# Engineering an antibody Fv against ThiS

The target was the sulfur carrier protein ThiS from Actinomycetota.

Target sequence (residues named without a prefix): MRLLVNDREVDFPAETPDTATGPTVTALLAGLGYPEQGIAVAVDAAVVPRSQWASAELRPGVRVDVVTAVQGG

Starting Fv (heavy chain H: and light chain L:, each numbered sequentially): VH: QVQLVQSGAEVKKPGASVKVSCKGSGYTFTDYIIHWVRQAPGQRLEWIGEISPKYGIKRYNQKFKGRVTLTVDISASTAYMELSSLRSEDTAVYYCARADPKTQAMDIWGQGTLVTVSS VL: DVVMTQSPLSLPVTPGEPASISCRSSQSLSGLLDYRLLNWYLQKPGQSPQLLIYGISNRASGVPDRFSGSGSGTDFTLKISRVEAEDVGVYYCMQSLEAPYTFGQGTKVEIK

The predicted pose of the binder on its target:
């Protein structure tokens, strides 16, 4: 499926090839090499709390914004 | 020893497709991203795209939109790049390289595959 | 796309002398992924590129300490404190902040 991460196209399959898990925020961050600390994530302009990253599945066409907590202003 | 070994040189006609293989050995294949980079004669290095074997996540340079397909076969520790609708300007050496996902430092490169497109 | 511009494009050197290569980006290389930003590669004659420096200033494994990287914002430098014959080849900077990742034109270092 296609989605946007910081305005760049990313192709993210509906199932990861190595696990039974779906395309979660956690998997996206890990696969793109983002740090787990000091960042905030929004999906279609709605903030996703860190406690929900492992269960929040991404859908085709969503816009994901990843920003630093220091640069959030 | 960590290495990436690529398939051999190819000669193609305009409009054909080419598929280059890149076999990794000596490391855990799913721990690293595979990048594809090309170098036309006398030109700078040009990034084509990347694939994460662990998550299947792909990114492409928009210059190649619709013409490049990146795949992996995890059981064979092998990545593939397919480029379709070949043109003479696609004549280049095509490299695969692995990178740590965090740093995107391409620390191991394949030997390169010369693809020549001529009529 | 971020444009990377190197200077000089050709750098003849005498063995034992220092060398310096400049790389400029069309936009500032800073942000949330500060462990990426800018890499340096060397392509020796007839070989694949090899990683020298990542994250602006970190030497890759096995790279001699005569190689150093520095810079910030849009201006970056690779220095070789004492050039050796084995250092000949084309040096490329590459930004790794955002896709598409882009390389400089290359700087050909050769013995005069």
């Amino acid at each position: 499926m296609r989605l946007l991460v910081n305005d760049r196209e990313v192709d993210f399959p509906a199932e990861t090839p190595d696990t039974a898990t779906g395309p979660t925020v956690t998997a996206l961050l890990a696969g793109l090499g983002y740090p787990e600390q000091g960042i905030a994530v929004a999906v279609d302009a709605a903030v996703v709390p860190r406690s929900q990253w492992a269960s929040a599945e991404l859908r085709p066409g969503v816009r994901v914004d990843v920003v630093t907590a220091v640069q959030g202003g | 020893q960590v290495q990436l070994v690529q398939s051999g040189a190819e000669v193609k006609k305009p409009g054909a497709s080419v598929k280059v293989s890149c076999k990794g050995s000596g490391y855990t294949f799913t721990d690293y991203i595979i990048h594809w980079v090309r170098q036309a004669p006398g030109q700078r290095l040009e990034w084509i795209g990347e694939i994460s074997p662990k998550y299947g996540i792909k990114r492409y340079n928009q210059k190649f939109k619709g013409r490049v397909t990146l795949t992996v076969d995890i059981s064979a520790s092998t990545a593939y790049m397919e480029l379709s609708s070949l043109r003479s300007e696609d004549t280049a050496v095509y490299y695969c390289a692995r990178a740590d996902p965090k740093t995107q430092a391409m620390d191991i490169w394949g030997q390169g595959t010369l693809v020549t497109v001529s009529s | 796309d971020v444009v990377m511009t190197q200077s000089p494009l050709s750098l003849p050197v005498t063995p034992g002398e220092p060398a310096s290569i400049s790389c400029r980006s069309s936009q500032s290389l800073s942000g949330l992924l500060d462990y990426r930003l800018l890499n340096w590669y060397l392509q020796k004659p007839g070989q694949s590129p090899q990683l020298l420096i990542y994250g602006i200033s970190n030497r890759a494994s096995g790279v001699p300490d005569r190689f150093s990287g520095s810079g910030s914002g849009t201006d970056f430098t690779l220095k070789i404190s004492r050039v050796e014959a084995e250092d000949v080849g084309v040096y490329y900077c590459m930004q790794s902040l955002e896709a598409p990742y882009t390389f400089g034109q290359g700087t050909k270092v050769e013995i005069k």

All structures and binding effects described here were computed predictions, not measurements.

## Mutant 1: H:Tyr55→Phe + L:Arg36→Leu

In the starting design, the first incumbent, H:Tyr55 of CDR-H2 lay against the target's helical Ala27, Ala30 and Gly31, while L:Arg36 of CDR-L1 hydrogen-bonded to the backbone of target Leu32. Predicted affinity decreased sharply. No reliable binding arrangement emerged. Leucine cannot replace arginine's side-chain hydrogen bond, but the missing tyrosine hydroxyl may also have mattered.

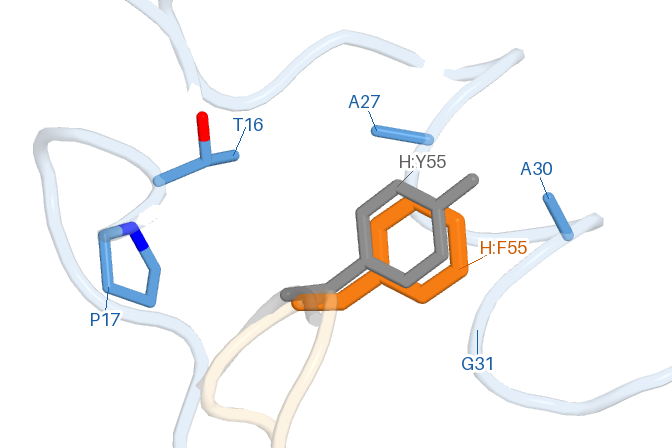
H:Tyr55→Phe overlaid on the incumbent's pose, with the old side chain gray, the new one orange and target residues, including Ala27, Ala30 and Gly31, blue. The close-ups each come from a single predicted structure, whose polar contacts are dashed; the text counts only contacts that most of the models share.

## Mutant 2: H:Pro101→Arg + L:Ala99→Phe

H:Pro101 of CDR-H3 grazed Ala30, Leu32 and Gly33, and L:Ala99 of CDR-L3 made a backbone hydrogen bond to Arg8. This mutant was a poorer predicted binder. H:Arg101 bonded to the Ala30 backbone and touched Gly31, while L:Phe99 rested against Arg8 without the former bond. Either larger side chain could have been responsible.

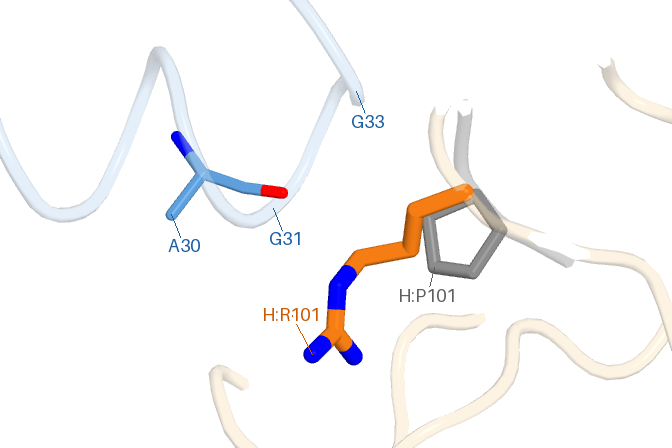
H:Pro101→Arg beside target Ala30, Gly31 and Gly33.

## Mutant 3: H:Tyr55→Arg

The ring covering Ala27, Ala30 and Gly31 gave way to a flexible, charged side chain. The mutation was predicted to be very harmful. The complex could not be modelled with confidence. These small helix residues probably offer a flat, nonpolar patch that suits a ring and cannot compensate a charge.

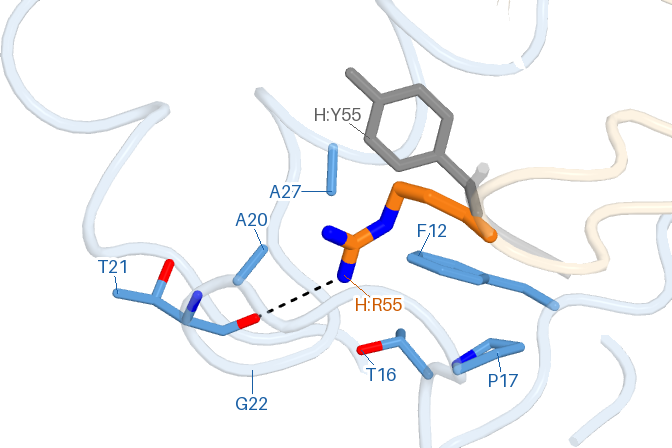
H:Tyr55→Arg with target residues including Phe12, Thr16, Pro17 and Ala27.

## Mutant 4: L:Gly31→Thr

L:Gly31 of CDR-L1 had no consistent target contact. With threonine there, predicted affinity was lower. L:Thr31 brushed Thr68, H:Lys58 packed against Asp11 and L:Asp1 formed a salt bridge with Arg8, but L:Leu33 lost Tyr34. Glycine may permit a loop shape that a β-branched residue disfavors.

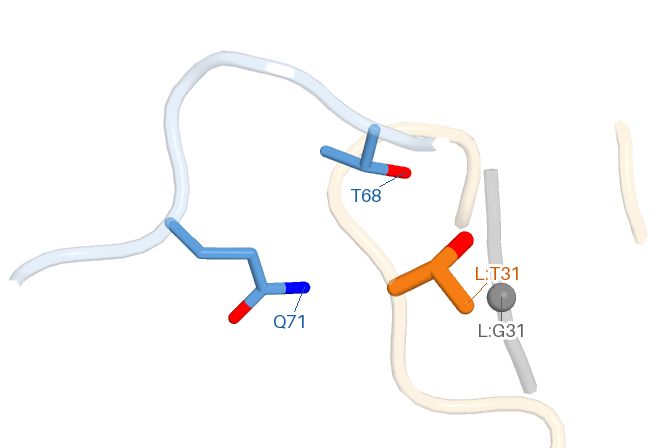
L:Gly31→Thr with target Thr68 and Gln71.

## Mutant 5: H:Ser52→Asn

H:Ser52 of CDR-H2 only just reached Gly31. The mutant was predicted to bind more tightly and became the incumbent. H:Asn52 packed against Gly31 and hydrogen-bonded to its backbone, although framework H:Ile74 lost contact with Pro17. The longer amide apparently spanned a gap that serine could not.

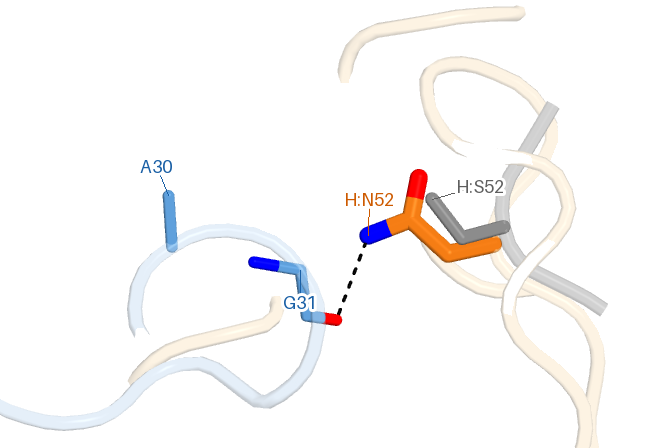
H:Ser52→Asn beside target Ala30 and Gly31.

## Mutant 6: H:Lys102→Tyr + L:Arg36→Asp

H:Lys102 of CDR-H3 lightly touched Gly33, and L:Arg36 bonded to the backbones of Leu32 and Gly33. Predicted affinity was far lower, with no dependable pose. Backbone carbonyls at a helix end favor positive hydrogen-bond donors, so aspartate was plausibly repelled, though its effect was not separated from the tyrosine's.

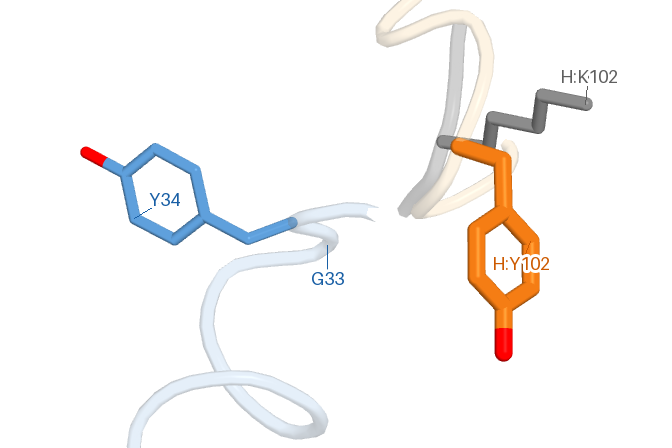
H:Lys102→Tyr with target Gly33 and Tyr34.

## Mutant 7: L:Leu37→Ser

L:Leu37 of CDR-L1 made no persistent contact with ThiS. Its replacement was predicted to be harmless but was not retained. Serine also stayed clear of the target. Elsewhere, L:Asp1 paired with Arg8, and L:Leu32 exchanged Tyr34 and Ile39 for Gly38, shifts that may have balanced out.

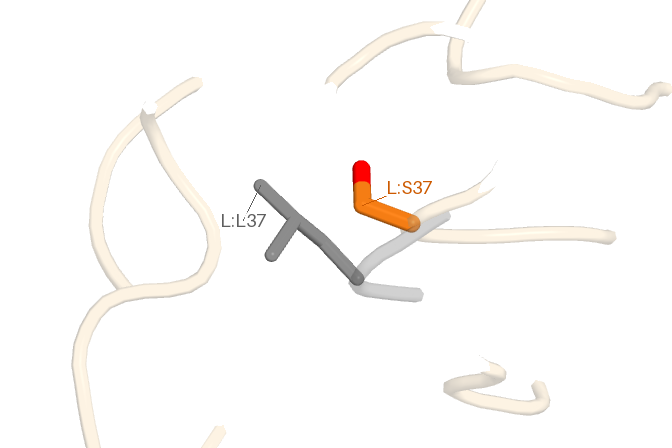
L:Leu37→Ser, with no target residue near enough to draw.

## Mutant 8: H:Ile57→Gln + H:Pro101→Leu

H:Ile57 of CDR-H2 nestled among Phe12, Leu28, Gly31 and Leu32, while H:Pro101 skimmed Ala30, Leu32 and Gly33. The mutant was predicted to bind much more weakly. Its placement on ThiS was uncertain. A polar amide probably suited that hydrophobic patch poorly, and removing proline may have added to the cost.

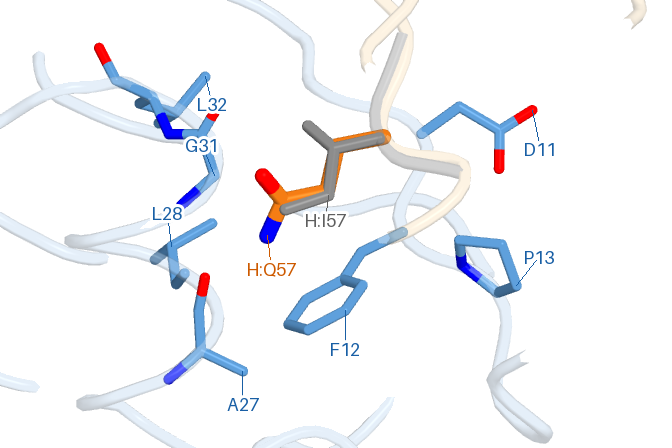
H:Ile57→Gln overlaid on the incumbent's pose, near target Phe12, Leu28, Gly31 and Leu32.

## Mutant 9: L:Ser96→Thr + L:Ala99→Thr

In CDR-L3, L:Ser96 had no regular target partner, and L:Ala99 made its backbone hydrogen bond to Arg8. Predicted affinity increased, and both mutations were carried forward. L:Thr99 kept that bond, L:Thr96 gained no contact, and L:Arg36 lost its bond to Gly33. These contacts did not explain the gain, and neither threonine was tested alone.

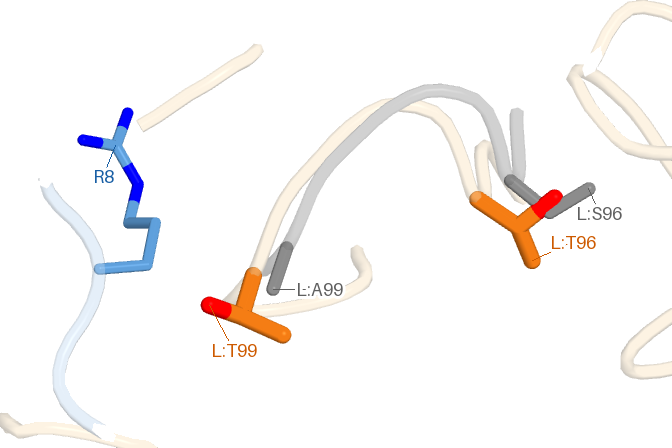
L:Ser96→Thr + L:Ala99→Thr with target Arg8.

## Mutant 10: L:Leu33→Phe

L:Leu33 of CDR-L1 leaned against Tyr34. Predicted affinity was essentially unchanged, so the incumbent stayed. L:Phe33 touched both Tyr34 and Pro35, suggesting that this target loop had room for a larger hydrophobic group but offered little reward for it.

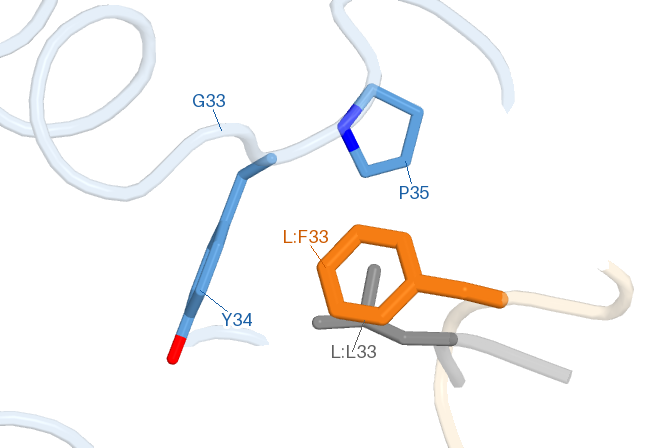
L:Leu33→Phe beside target Gly33, Tyr34 and Pro35.

## Mutant 11: H:Glu50→Tyr + L:Leu32→Phe

H:Glu50 of CDR-H2 lacked a stable target contact, whereas L:Leu32 of CDR-L1 sat among Tyr34, Ile39, Val66, Val67 and Thr68. The result was a much poorer predicted binder, without a trustworthy pose. Either new ring could have crowded its surroundings, or the glutamate may have supported the Fv's own loops.

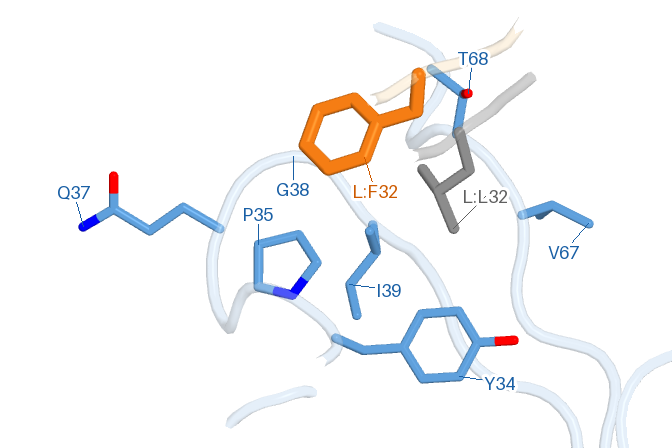
L:Leu32→Phe overlaid on the incumbent's pose, near target Tyr34, Ile39, Val67 and Thr68.

## Mutant 12: H:Pro101→Tyr + L:Leu32→Ser

H:Pro101 bordered Ala30, Leu32 and Gly33, and L:Leu32 filled the patch around Tyr34, Ile39 and Val66. Together the mutations were predicted to be very harmful. H:Tyr101 touched Gly33, to which L:Tyr35 lost a hydrogen bond. L:Ser32 retained only Thr68, through packing and a backbone hydrogen bond. Lost hydrophobic burial was a likely contributor.

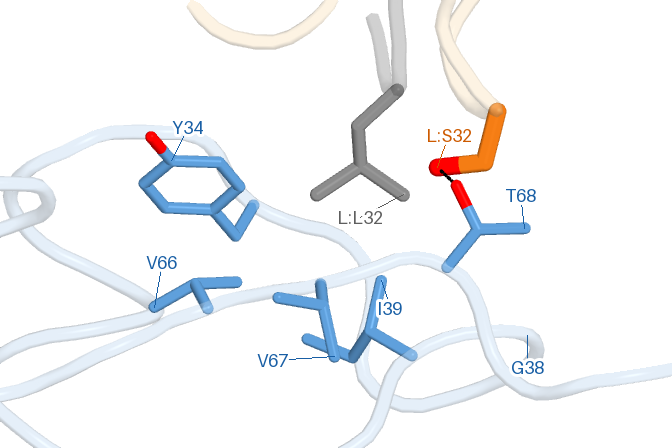
L:Leu32→Ser with target residues including Tyr34, Ile39, Val66 and Thr68.

## Mutant 13: H:Ala99→Ser + L:Leu37→Ser

Neither H:Ala99 of CDR-H3 nor L:Leu37 consistently touched ThiS. Predicted affinity was higher, and this mutant became the incumbent. Neither serine engaged the target, but L:Arg36 regained its bond to the Gly33 backbone as L:Tyr35 lost its own. The effect was presumably indirect. Mutant 7's neutrality pointed toward H:Ser99 or the combination, although the background had since changed.

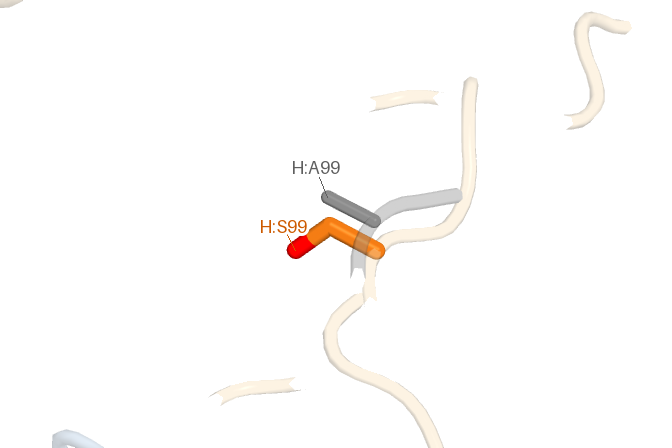
H:Ala99→Ser, with no target residue near enough to draw.

## Mutant 14: H:Pro101→Arg

H:Pro101 now made glancing contacts from Ala30 through Gly33. Arginine alone decreased predicted affinity. It packed against Gly31, and L:Tyr35 gained contacts with Gly33 and Pro35. However, H:Ile57 lost Leu32, H:Lys58 lost its Asp11 salt bridge, and L:Arg36 lost its Gly33 bond. Compact, rigid proline may help the surrounding contacts settle into place.

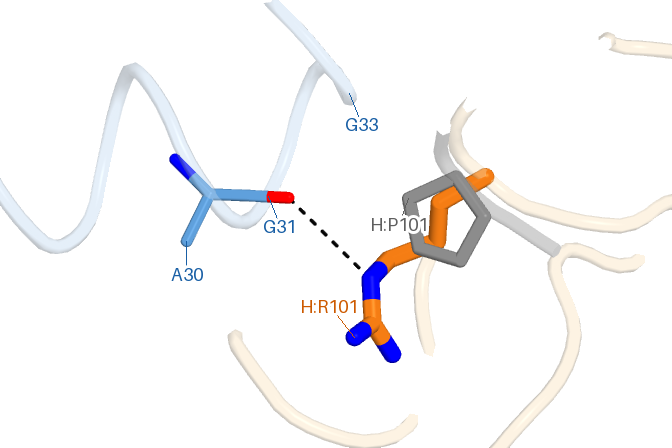
H:Pro101→Arg with target Ala30, Gly31 and Gly33.

## Mutant 15: H:Tyr55→Met + L:Leu33→Val

H:Tyr55 covered Ala27, Ala30 and Gly31, and L:Leu33 touched Tyr34. This Fv was predicted to bind far more weakly. Methionine missed Ala27, and valine met Pro35 instead of Tyr34. Both replacements were hydrophobic, so shape probably mattered at one or both sites.

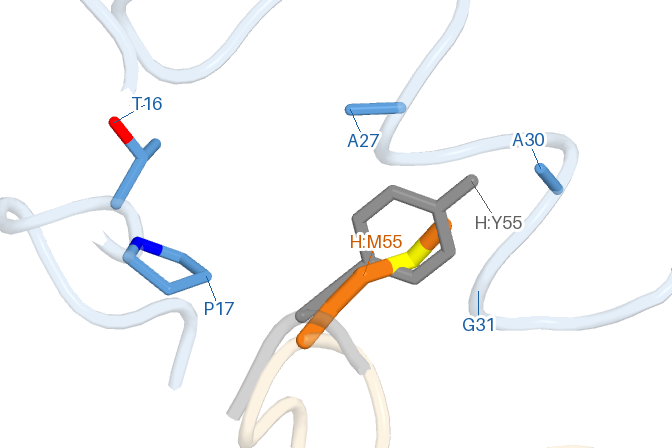
H:Tyr55→Met with target residues including Ala27, Ala30 and Gly31.

## Mutant 16: L:Leu32→Asp + L:Leu33→Trp

Both leucines contacted Tyr34, and L:Leu32 also reached Ile39, Val66 and Val67. The pair of mutations was predicted to be harmful. L:Asp32 touched only Thr68, L:Trp33 spread over Tyr34, Pro35 and Ile39, and L:Arg36 lost its bond to target Leu32. Aspartate likely resisted burial, with tryptophan perhaps compensating in part.

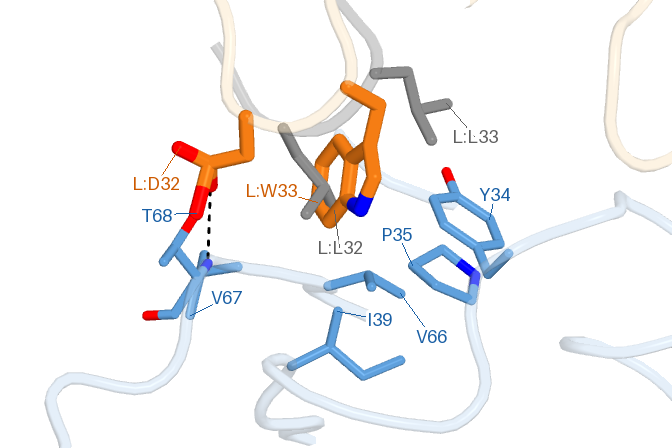
L:Leu32→Asp + L:Leu33→Trp with target residues including Tyr34, Pro35, Ile39 and Thr68.

## Mutant 17: H:Lys58→Arg + L:Leu32→Phe

H:Lys58 of CDR-H2 held Asp11 through a salt bridge and a backbone-to-backbone hydrogen bond; L:Leu32 contacted Tyr34, Ile39, Val66 and Val67. Predicted affinity stayed about level, and neither mutation was kept. H:Arg58 preserved only the backbone bond, while L:Phe32 met Tyr34, Pro35 and Val66. H:Asn52 gained packing against Gly31 and H:Gln62 bonded to Glu9, but H:Ile57 and L:Arg36 both lost target Leu32. Phenylalanine thus seemed tolerable, casting suspicion on H:Glu50→Tyr in mutant 11.

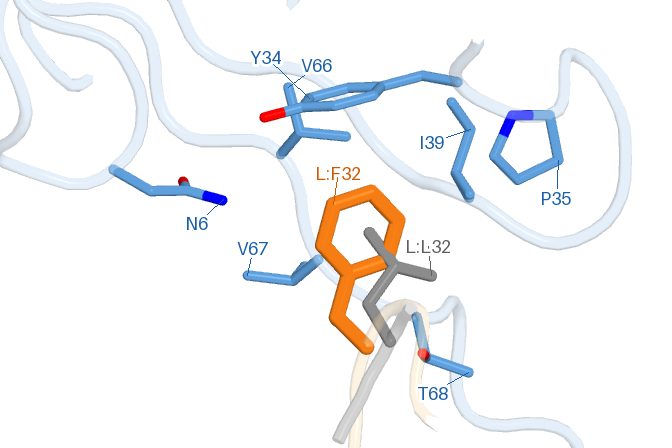
L:Leu32→Phe with target residues including Tyr34, Pro35, Ile39 and Val66.

## Mutant 18: H:Pro101→Leu + L:Leu32→Ile

H:Pro101 skirted Ala30 through Gly33, and L:Leu32 bridged Tyr34, Ile39, Val66 and Val67. The mutant was a poorer predicted binder. H:Leu101 touched Leu32 and Gly33, while L:Ile32 kept only the valines. L:Leu33 gained Pro35 and L:Tyr35 replaced L:Arg36 in bonding to Gly33, but H:Ile57 lost Leu32. The echo of mutant 14 implicated proline's removal, though isoleucine's different branching may also have contributed.

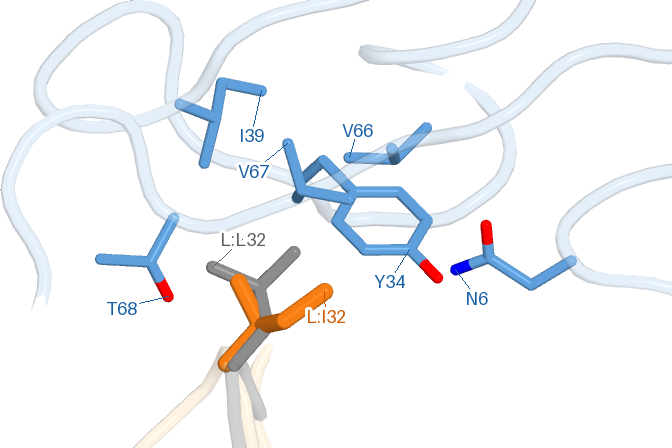
L:Leu32→Ile with target residues including Tyr34, Ile39, Val66 and Val67.

## The final design

Mutant 13 was the best overall, with far higher predicted affinity than the start and a confidently modelled interface. It carried H:Ser52→Asn + H:Ala99→Ser + L:Leu37→Ser + L:Ser96→Thr + L:Ala99→Thr.

Final sequence: VH: QVQLVQSGAEVKKPGASVKVSCKGSGYTFTDYIIHWVRQAPGQRLEWIGEINPKYGIKRYNQKFKGRVTLTVDISASTAYMELSSLRSEDTAVYYCARSDPKTQAMDIWGQGTLVTVSS VL: DVVMTQSPLSLPVTPGEPASISCRSSQSLSGLLDYRSLNWYLQKPGQSPQLLIYGISNRASGVPDRFSGSGSGTDFTLKISRVEAEDVGVYYCMQTLETPYTFGQGTKVEIK

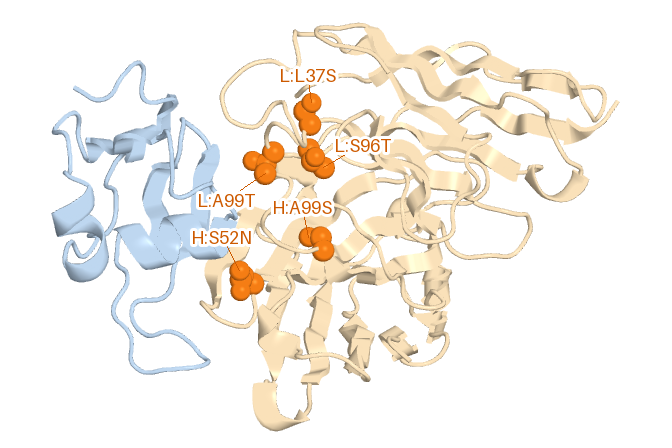
The final complex, with ThiS pale blue, the Fv pale orange and side chains that differ from the start as orange spheres.

## What ThiS wants from a binder

Around the target helix, the predictions favored tyrosine at H:55 over Ala27, Ala30 and Gly31, and hydrophobic H:Ile57 against Phe12, Leu28 and Leu32, with H:Arg59 packing alongside. They also favored donors long enough to reach the backbone: H:Asn52 for Gly31, and L:Arg36 for Leu32 and Gly33. The patch around Tyr34, Ile39 and Val66 preferred sizeable hydrophobic residues at L:32 and L:33, where leucine served and phenylalanine appeared tolerable.

Along the target strand, the final model paired L:Glu98 with Arg8, H:Lys65 with Glu9 (despite nearby Arg2) and H:Lys58 with Asp11, supported by backbone hydrogen bonds at H:58 and L:Thr99.

The predictions argued against arginine at H:55 or H:101 and threonine at L:31. Less certainly, since the mutations came in pairs, they disfavored polar residues at H:57 or L:32, other replacements of H:Tyr55 or H:Pro101, and loss of L:Arg36 or H:Glu50. Small hydroxyl-bearing residues in the loops featured in two predicted gains, whereas new contacts made at the expense of established ones seldom helped.